Researcher: The target is the sulfurtransferase complex subunit TusB from Dictyoglomus: MALIVIKKSPVENISKRMWEITKPGDVIILVQDGIFWAINEKSKEYLKDGVSVYTLKEDLEARGYREEDSIYSCIDYNGWVELIEKNELIIS

The starting design is a 90-residue minibinder: MNKKVLLAVLMILDNIDRNYPGAPSEIKVKIFLSKFNDKTVEKLKEVLGEKFAGFIDSLKESSNPEELFSELLAIVLSDEELREQWESLQ

Predicted structure:
């Protein structure tokens, strides 16, 4: 199981590839411009069964969005610390 | 003892730097300090040990975030597993 850190928006092919490499049990955290995946319902087309997705609250707020705008669960920096500690492999 | 909190802190410092590119270094440090709860601070104390006091002193003296990055990065790079993970994230 891996923590997949997605930093780029849906317009970037590299970001789409990050979604495509996920496997059941993996966790996605959307940070930086990756939060734009969370305000677009079409991102669900990339989401595989058994993959959990989190959006970093600080990066949503930095770009003018609220937690309510995210279609995925929001966590703060402390939640990101916990995800990093729980996952043996981190991919970015 | 889970040393990955050091990796997490490095990633978060980088994130804050990217979100506030025009802010003075002192302001970025204050933002950083404001984001961690007592649980995260306690984890840092456990991993850093004696170095934690120096970490705090650096923050109190309005240390340049780049120096803080360098100190934490040196600790991360000295651990084979953490170094491998950090390098893969670059």
């Amino acid at each position: 199981m891996a923590l997949i850190v997605i930093k780029k928006s849906p317009v970037e092919n590299i970001s789409k590839r990050m979604w495509e490499i996920t496997k059941p049990g993996d966790v996605i955290i959307l940070v930086q411009d990756g939060i734009f995946w969370a305000i677009n319902e079409k991102s669900k087309e990339y989401l595989k069964d058994g993959v959990s997705v989190y959006t970093l609250k600080e990066d949503l707020e930095a770009r003018g969005y609220r937690e309510e705008d995210s279609i995925y669960s929001c966590i703060d920096y402390n939640g990101w610390v916990e995800l990093i500690e729980k996952n043996e492999l981190i991919i970015s | 003892m889970n040393k990955k909190v050091l990796l997490a802190v490095l990633m978060i410092l980088d994130n804050i730097d990217r979100n506030y590119p025009g802010a003075p270094s002192e302001i970025k440090v204050k933002i950083f300090l404001s984001k961690f709860n007592d649980k995260t601070v306690e984890k840092l104390k456990e991993v850093l040990g004696e170095k934690f006091a120096g970490f705090i002193d650096s923050l109190k003296e309005s240390s340049n975030p780049e120096e803080l990055f360098s100190e934490l990065l040196a600790i991360v790079l000295s651990d084979e597993e953490l170094r491998e993970q950090w390098e893969s994230l670059q």

What does the site look like?

Modeller: Target Tyr77, Trp80, Val81 and Ile84 form a hydrophobic helical patch, bordered by Asp59, Asn78, Glu82 and Glu85. The binder lays its first helix across it, with support from helices 2 and 3, while helix 6 reaches the target's C-terminal end. All structures and outcomes here are computed, and none has been tested experimentally. Each mutant is compared with the template, the best design so far.

Researcher: True or false: with L7F and K39A, the binder no longer binds as well as the template.

Modeller: True, it is predicted to bind less well. In helix 1, Leu7 grazes target Ile84 and Ile90, whereas Phe7 rests against Ile90. In helix 3, Ala39 gives up the lysine's salt bridge to target Glu82. Losing that charge pair may outweigh the added packing, but the two effects aren't separated.

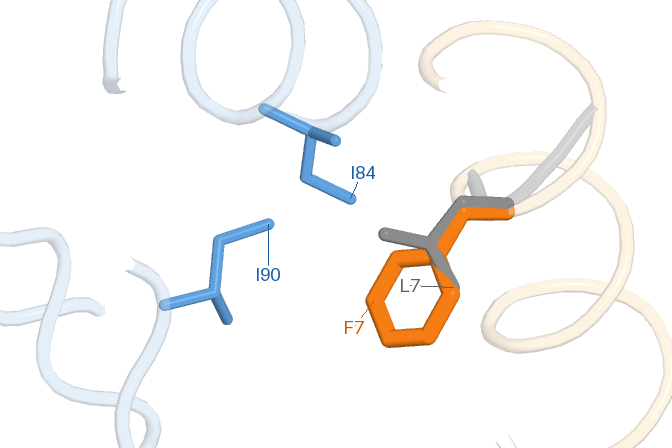
Binder L7F beside target Ile84 and Ile90, with the old side chain gray, the new one orange and target residues blue. These views use one predicted model apiece and draw its polar contacts as dashes; the discussion ignores those that don't recur across predictions.

Researcher: P65W with S88Q: keep or toss, binding-wise?

Modeller: Keep; predicted binding improves, and this becomes the template. The contacts don't explain why. Position 65, in helix 5, has no lasting contact with the target as either residue. In helix 6, Ser88 brushes target Ile90, and Gln88 finds no stable partner.

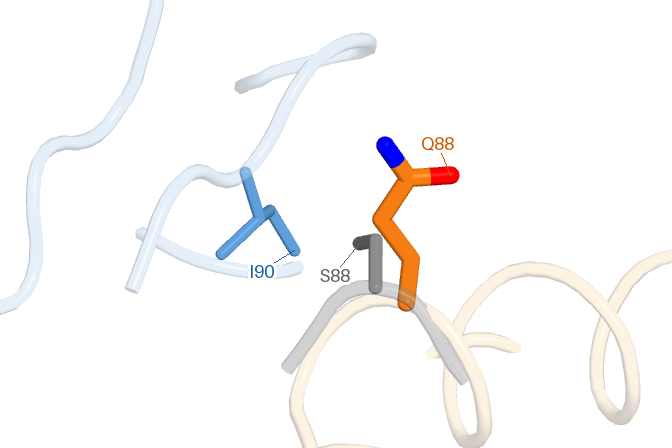
Binder S88Q near target Ile90.

Researcher: Does N15A with F36V make it bind better?

Modeller: No, the model has it binding worse. Asn15, in helix 1, hydrogen-bonds to target Asp59 and Tyr77 and packs against Tyr77 and Trp80. Alanine retains only the Tyr77 packing. In the loop after helix 2, Phe36 skims target Tyr77, Asn78 and Val81, and valine skims only Asn78. Both side chains shrink, so either could contribute.

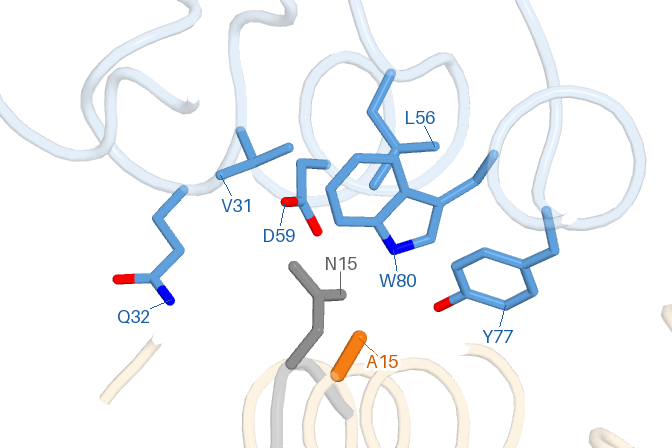
Binder N15A among target Asp59, Tyr77 and Trp80.

Researcher: How does N15A with N37S affect recognition of the target?

Modeller: Predicted recognition suffers badly. Ala15 again lacks the hydrogen bonds, and now hardly reaches target Asp59 or Tyr77. In the binder's loop, Ser37 keeps the backbone hydrogen bond to target Asn78 and trades the asparagine's packing for another hydrogen bond. The pair may loosen the hold around target Tyr77 and Asn78, though neither substitution can be blamed alone.

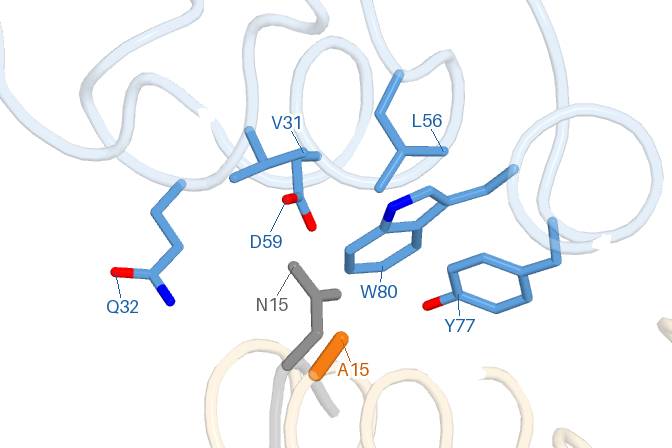
Binder N15A with target Asp59, Tyr77 and Trp80 nearby.

Researcher: Claim: the N19Y, F36N mutant is a better binder than the template. Agree or disagree?

Modeller: Disagree; it is expected to bind far worse. Asn19, in helix 1, hydrogen-bonds to target Asp59 and Arg63. Tyrosine loses both, keeping the packing on target Ala62 and bonding to its backbone. Binder Asn36 adds hydrogen bonds to target Glu58, Tyr77 and Asn78, while binder Asn2 loses its bond to target Glu85. The binder may be shifting, with the new bonds failing to compensate.

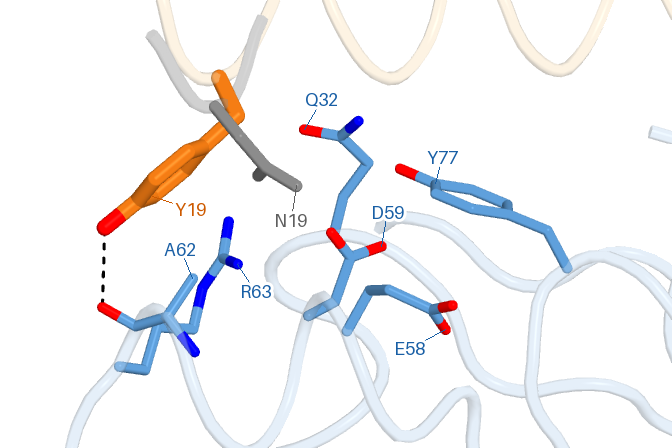
Binder N19Y near target Asp59, Ala62 and Arg63.

Researcher: Would N2K with R18Q be a gain or a loss for binding?

Modeller: A predicted loss. Asn2, in the binder's opening loop, packs against target Glu85 and hydrogen-bonds to its backbone. Lysine scarcely meets that glutamate, despite the opposite charge. Position 18, in helix 1, contacts target Gln32 as either residue, so the lost Asn2 bond is the more visible suspect.

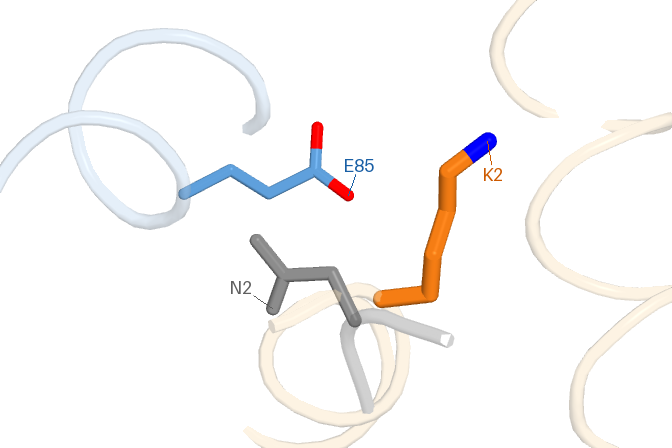
Binder N2K beside target Glu85.

Researcher: True or false: with F36I and L89Y, the binder no longer binds as well as the template.

Modeller: False; predicted binding is better, and both substitutions enter the template. In helix 6, Leu89 packs only against target Ile90. Tyr89 instead lies against target Lys7, Trp80 and Ile91, hydrogen-bonds to Gln32, and bonds to Lys7 through its own backbone. A ring tipped with a hydroxyl suits such mixed surroundings. Binder Ile36 remains peripheral, so tyrosine is the likelier contributor, though it isn't tested alone.

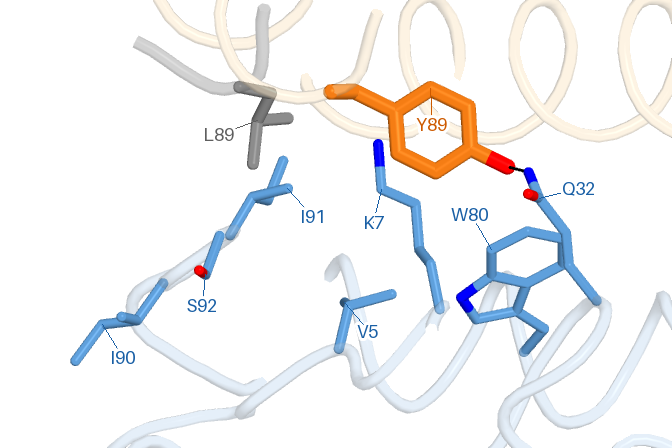
Binder L89Y among target Lys7, Gln32, Trp80, Ile90 and Ile91.

Researcher: M1S with T40V: keep or toss?

Modeller: Either; predicted binding is about the same, so the template stays. In helix 3, Val40 preserves threonine's packing against target Val81 but has no hydroxyl for Asn78, suggesting that bond is dispensable. At the binder's tip, Met1 has no regular partner and Ser1 only brushes target Glu85.

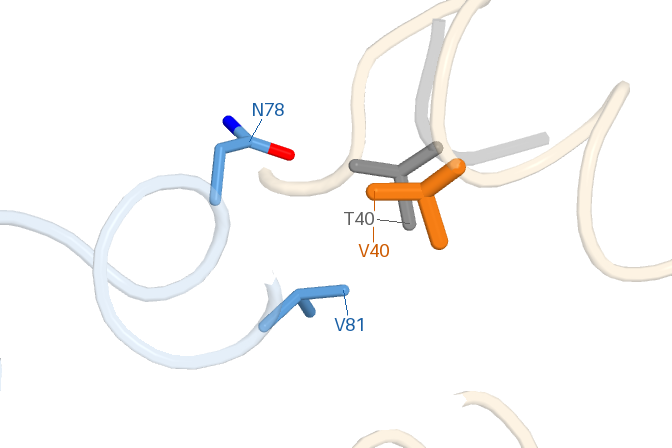
Binder T40V beside target Asn78 and Val81.

Researcher: Does V5I with N15A improve binding?

Modeller: No, computed binding stays about level. In helix 1, the larger Ile5 turns a glancing contact with target Val81 into real packing. Binder Ala15 again forfeits the hydrogen bonds to target Asp59 and Tyr77. Ile5 may compensate, or this template may depend less on those bonds, so Asn15 is not always essential.

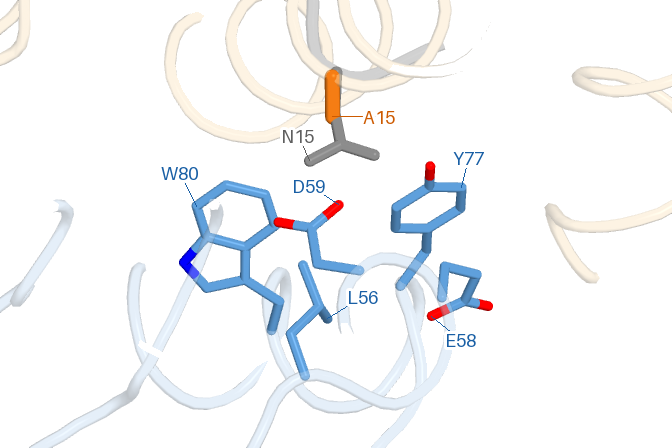
Binder N15A facing target Asp59, Tyr77 and Trp80.

Researcher: What do N37S and Q88V do to recognition?

Modeller: It looks essentially the same in the prediction. Binder Ser37 again holds target Asn78 through two hydrogen bonds. Binder Val88 packs against target Ile91, which glutamine only grazes, but neighbouring Tyr89 loses its own Ile91 contact. That looks like an even exchange. It also shows that Ser37 can be tolerated, at least in this company.

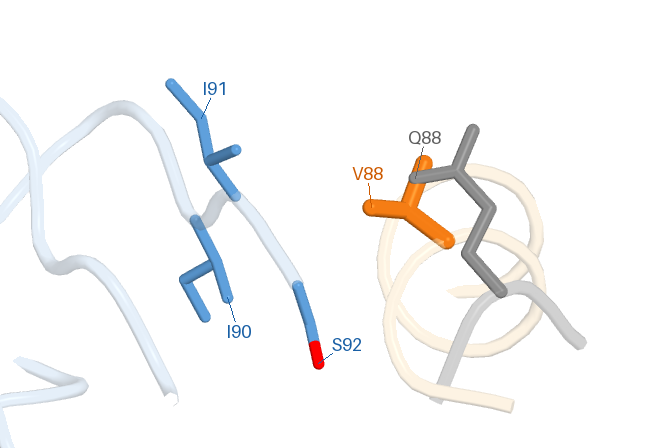
Binder Q88V near target Ile90, Ile91 and Ser92.

Researcher: Claim: the M1S, I36V mutant binds better than the template. Agree or disagree?

Modeller: Disagree; the prediction is about equal. Binder Ser1 again just brushes target Glu85. Binder Ile36 sits at the edge of target Tyr77 and Asn78, and valine keeps only a faint Asn78 contact. Neither position seems to bear much load here.

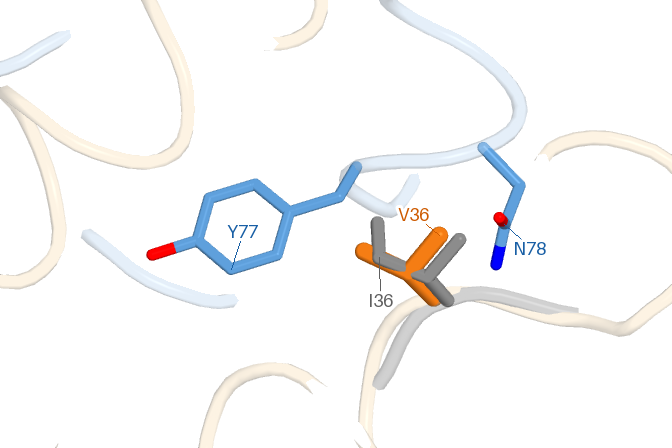
Binder I36V near target Tyr77 and Asn78.

Researcher: M11Y with Y89R: a gain or a loss?

Modeller: A loss, by prediction. In helix 1, Tyr11 covers target Trp80 and Ile84 as methionine does. Binder Arg89 keeps the backbone bond to target Lys7, but loses the ring's packing and the Gln32 hydrogen bond. It also puts a positive charge near that lysine, which plausibly adds to the cost.

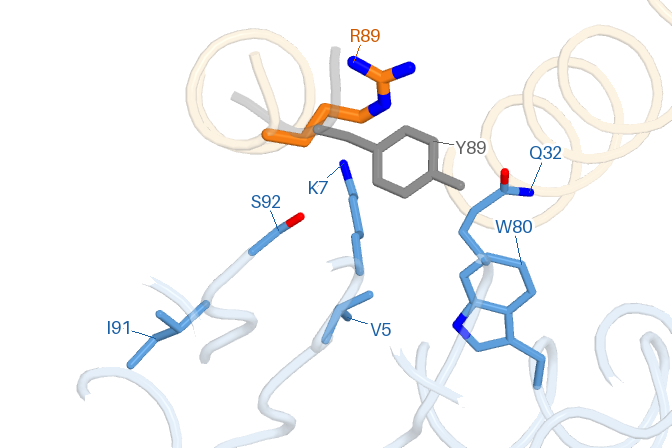
Binder Y89R among target Lys7, Gln32, Trp80 and Ile91.

Researcher: True or false: with K4H and R18S, the binder no longer binds as well as the template.

Modeller: False; it is modelled to bind about as well. In helix 1, Lys4 packs against target Ile84 and Glu85 and hydrogen-bonds to the Asn87 backbone, while histidine makes only glancing contacts. Binder Ser18 gains a hydrogen bond to target Gln32, which arginine hardly reaches, as binder Tyr89 loses its bond there. The contacts don't show why these losses cost so little.

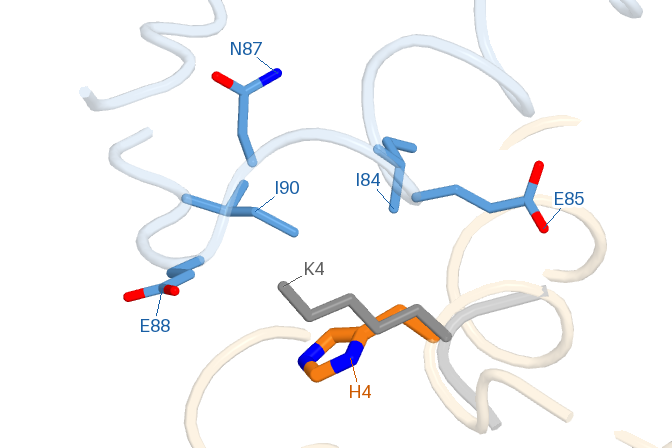
Binder K4H near target Ile84, Glu85, Asn87 and Ile90.

Researcher: I12F with Y89E: keep or toss?

Modeller: Toss; predicted binding worsens sharply. In helix 1, Ile12 packs against target Tyr77 and Trp80, but phenylalanine meets only Tyr77. Binder Glu89 gains a salt bridge to target Lys7 and a hydrogen bond to Ser92, while giving up tyrosine's packing and Gln32 bond. Both positions let go of Trp80, and complementary charge apparently cannot make up for that.

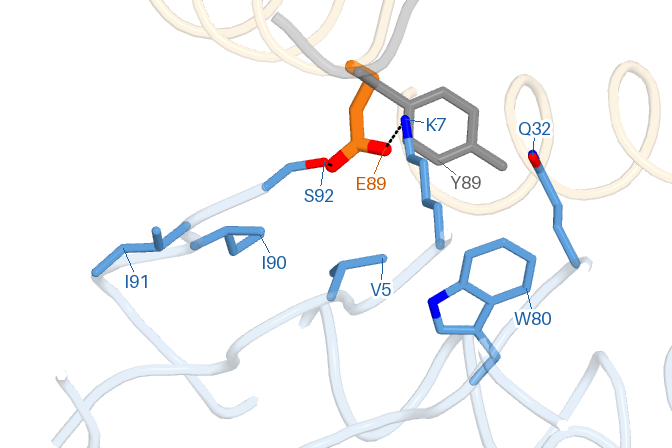
Binder Y89E among target Lys7, Gln32, Trp80 and Ser92.

Researcher: Does R18P with K35Q make it bind better?

Modeller: No, predicted binding is far worse. In helix 2, Lys35 packs against target Glu58 and Tyr77, with a backbone bond to Asn78. Glutamine retains only the Tyr77 contact. Binder Arg18 has little contact to lose, but proline lacks a backbone NH and may distort helix 1. Consistent with that, binder Met11 leaves target Trp80 and binder Asn15 loses its bond to Tyr77.

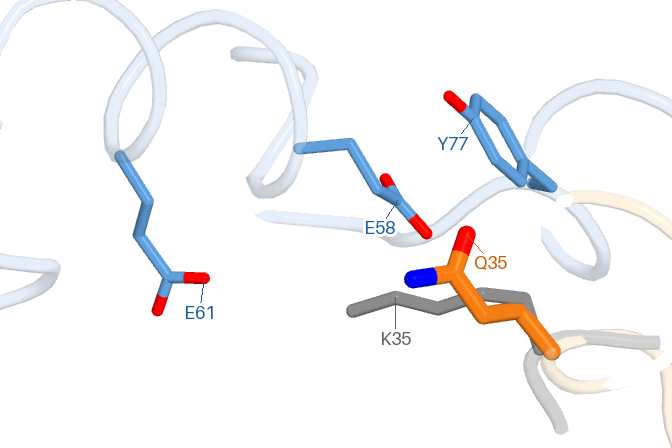
Binder K35Q near target Glu58, Glu61 and Tyr77.

Researcher: How do A8E and Y89I affect recognition?

Modeller: Predicted recognition suffers severely, and the binder can't be placed reliably enough to describe new contacts. Ala8, in helix 1, sits against target Val81 and Ile84, where a larger, charged glutamate would probably fit poorly. Binder Ile89 lacks tyrosine's ring and hydroxyl. Either or both may be responsible.

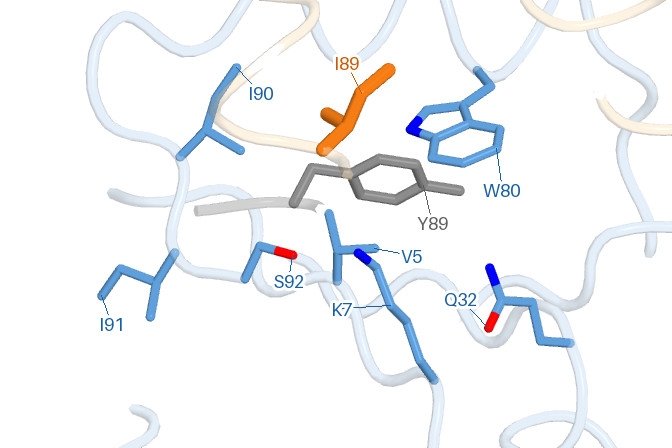
Binder Y89I with target Lys7, Gln32, Trp80 and Ile91.

Researcher: Which design is best overall?

Modeller: The one carrying F36I, P65W, S88Q and L89Y. It is predicted to bind far better than the start, with a confidently modelled interface: MNKKVLLAVLMILDNIDRNYPGAPSEIKVKIFLSKINDKTVEKLKEVLGEKFAGFIDSLKESSNWEELFSELLAIVLSDEELREQWEQYQ

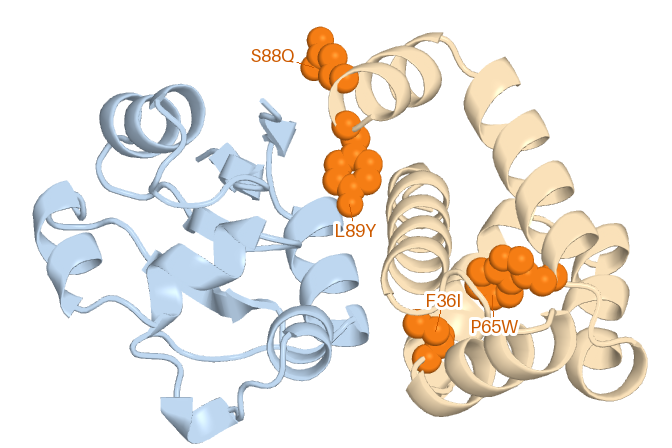
The final complex, with the target pale blue, the binder pale orange and side chains that differ from the start as orange spheres.

Researcher: So what does this target want from a binder?

Modeller: The predictions favor hydrophobic cover over target Tyr77, Trp80, Val81 and Ile84, supplied by a small binder Ala8 alongside Met11, Ile12 and Ile16. They also favor tyrosine at binder position 89, reaching target Lys7, Gln32, Trp80 and Ile91. Every mutant replacing that tyrosine fares worse, although each carries a second substitution.

Around this core, they favor short amides at binder positions 2 and 19, for the target's Glu85 backbone and Asp59, with Asn15 a useful but sometimes replaceable partner for Asp59 and Tyr77. Binder Lys35 lies against target Glu58 and Tyr77, and Lys39 and Lys43 pair with target Glu82 and Glu85. Binder positions 1, 4, 37, 40 and 88 tolerate some change, as does 36 between isoleucine and valine.

With the caution that all substitutions come in pairs, the predictions argue against charge at binder positions 8 or 89, bulky rings at 12 or 19, proline within helix 1, and trading away packing on target Trp80 for extra polar contacts.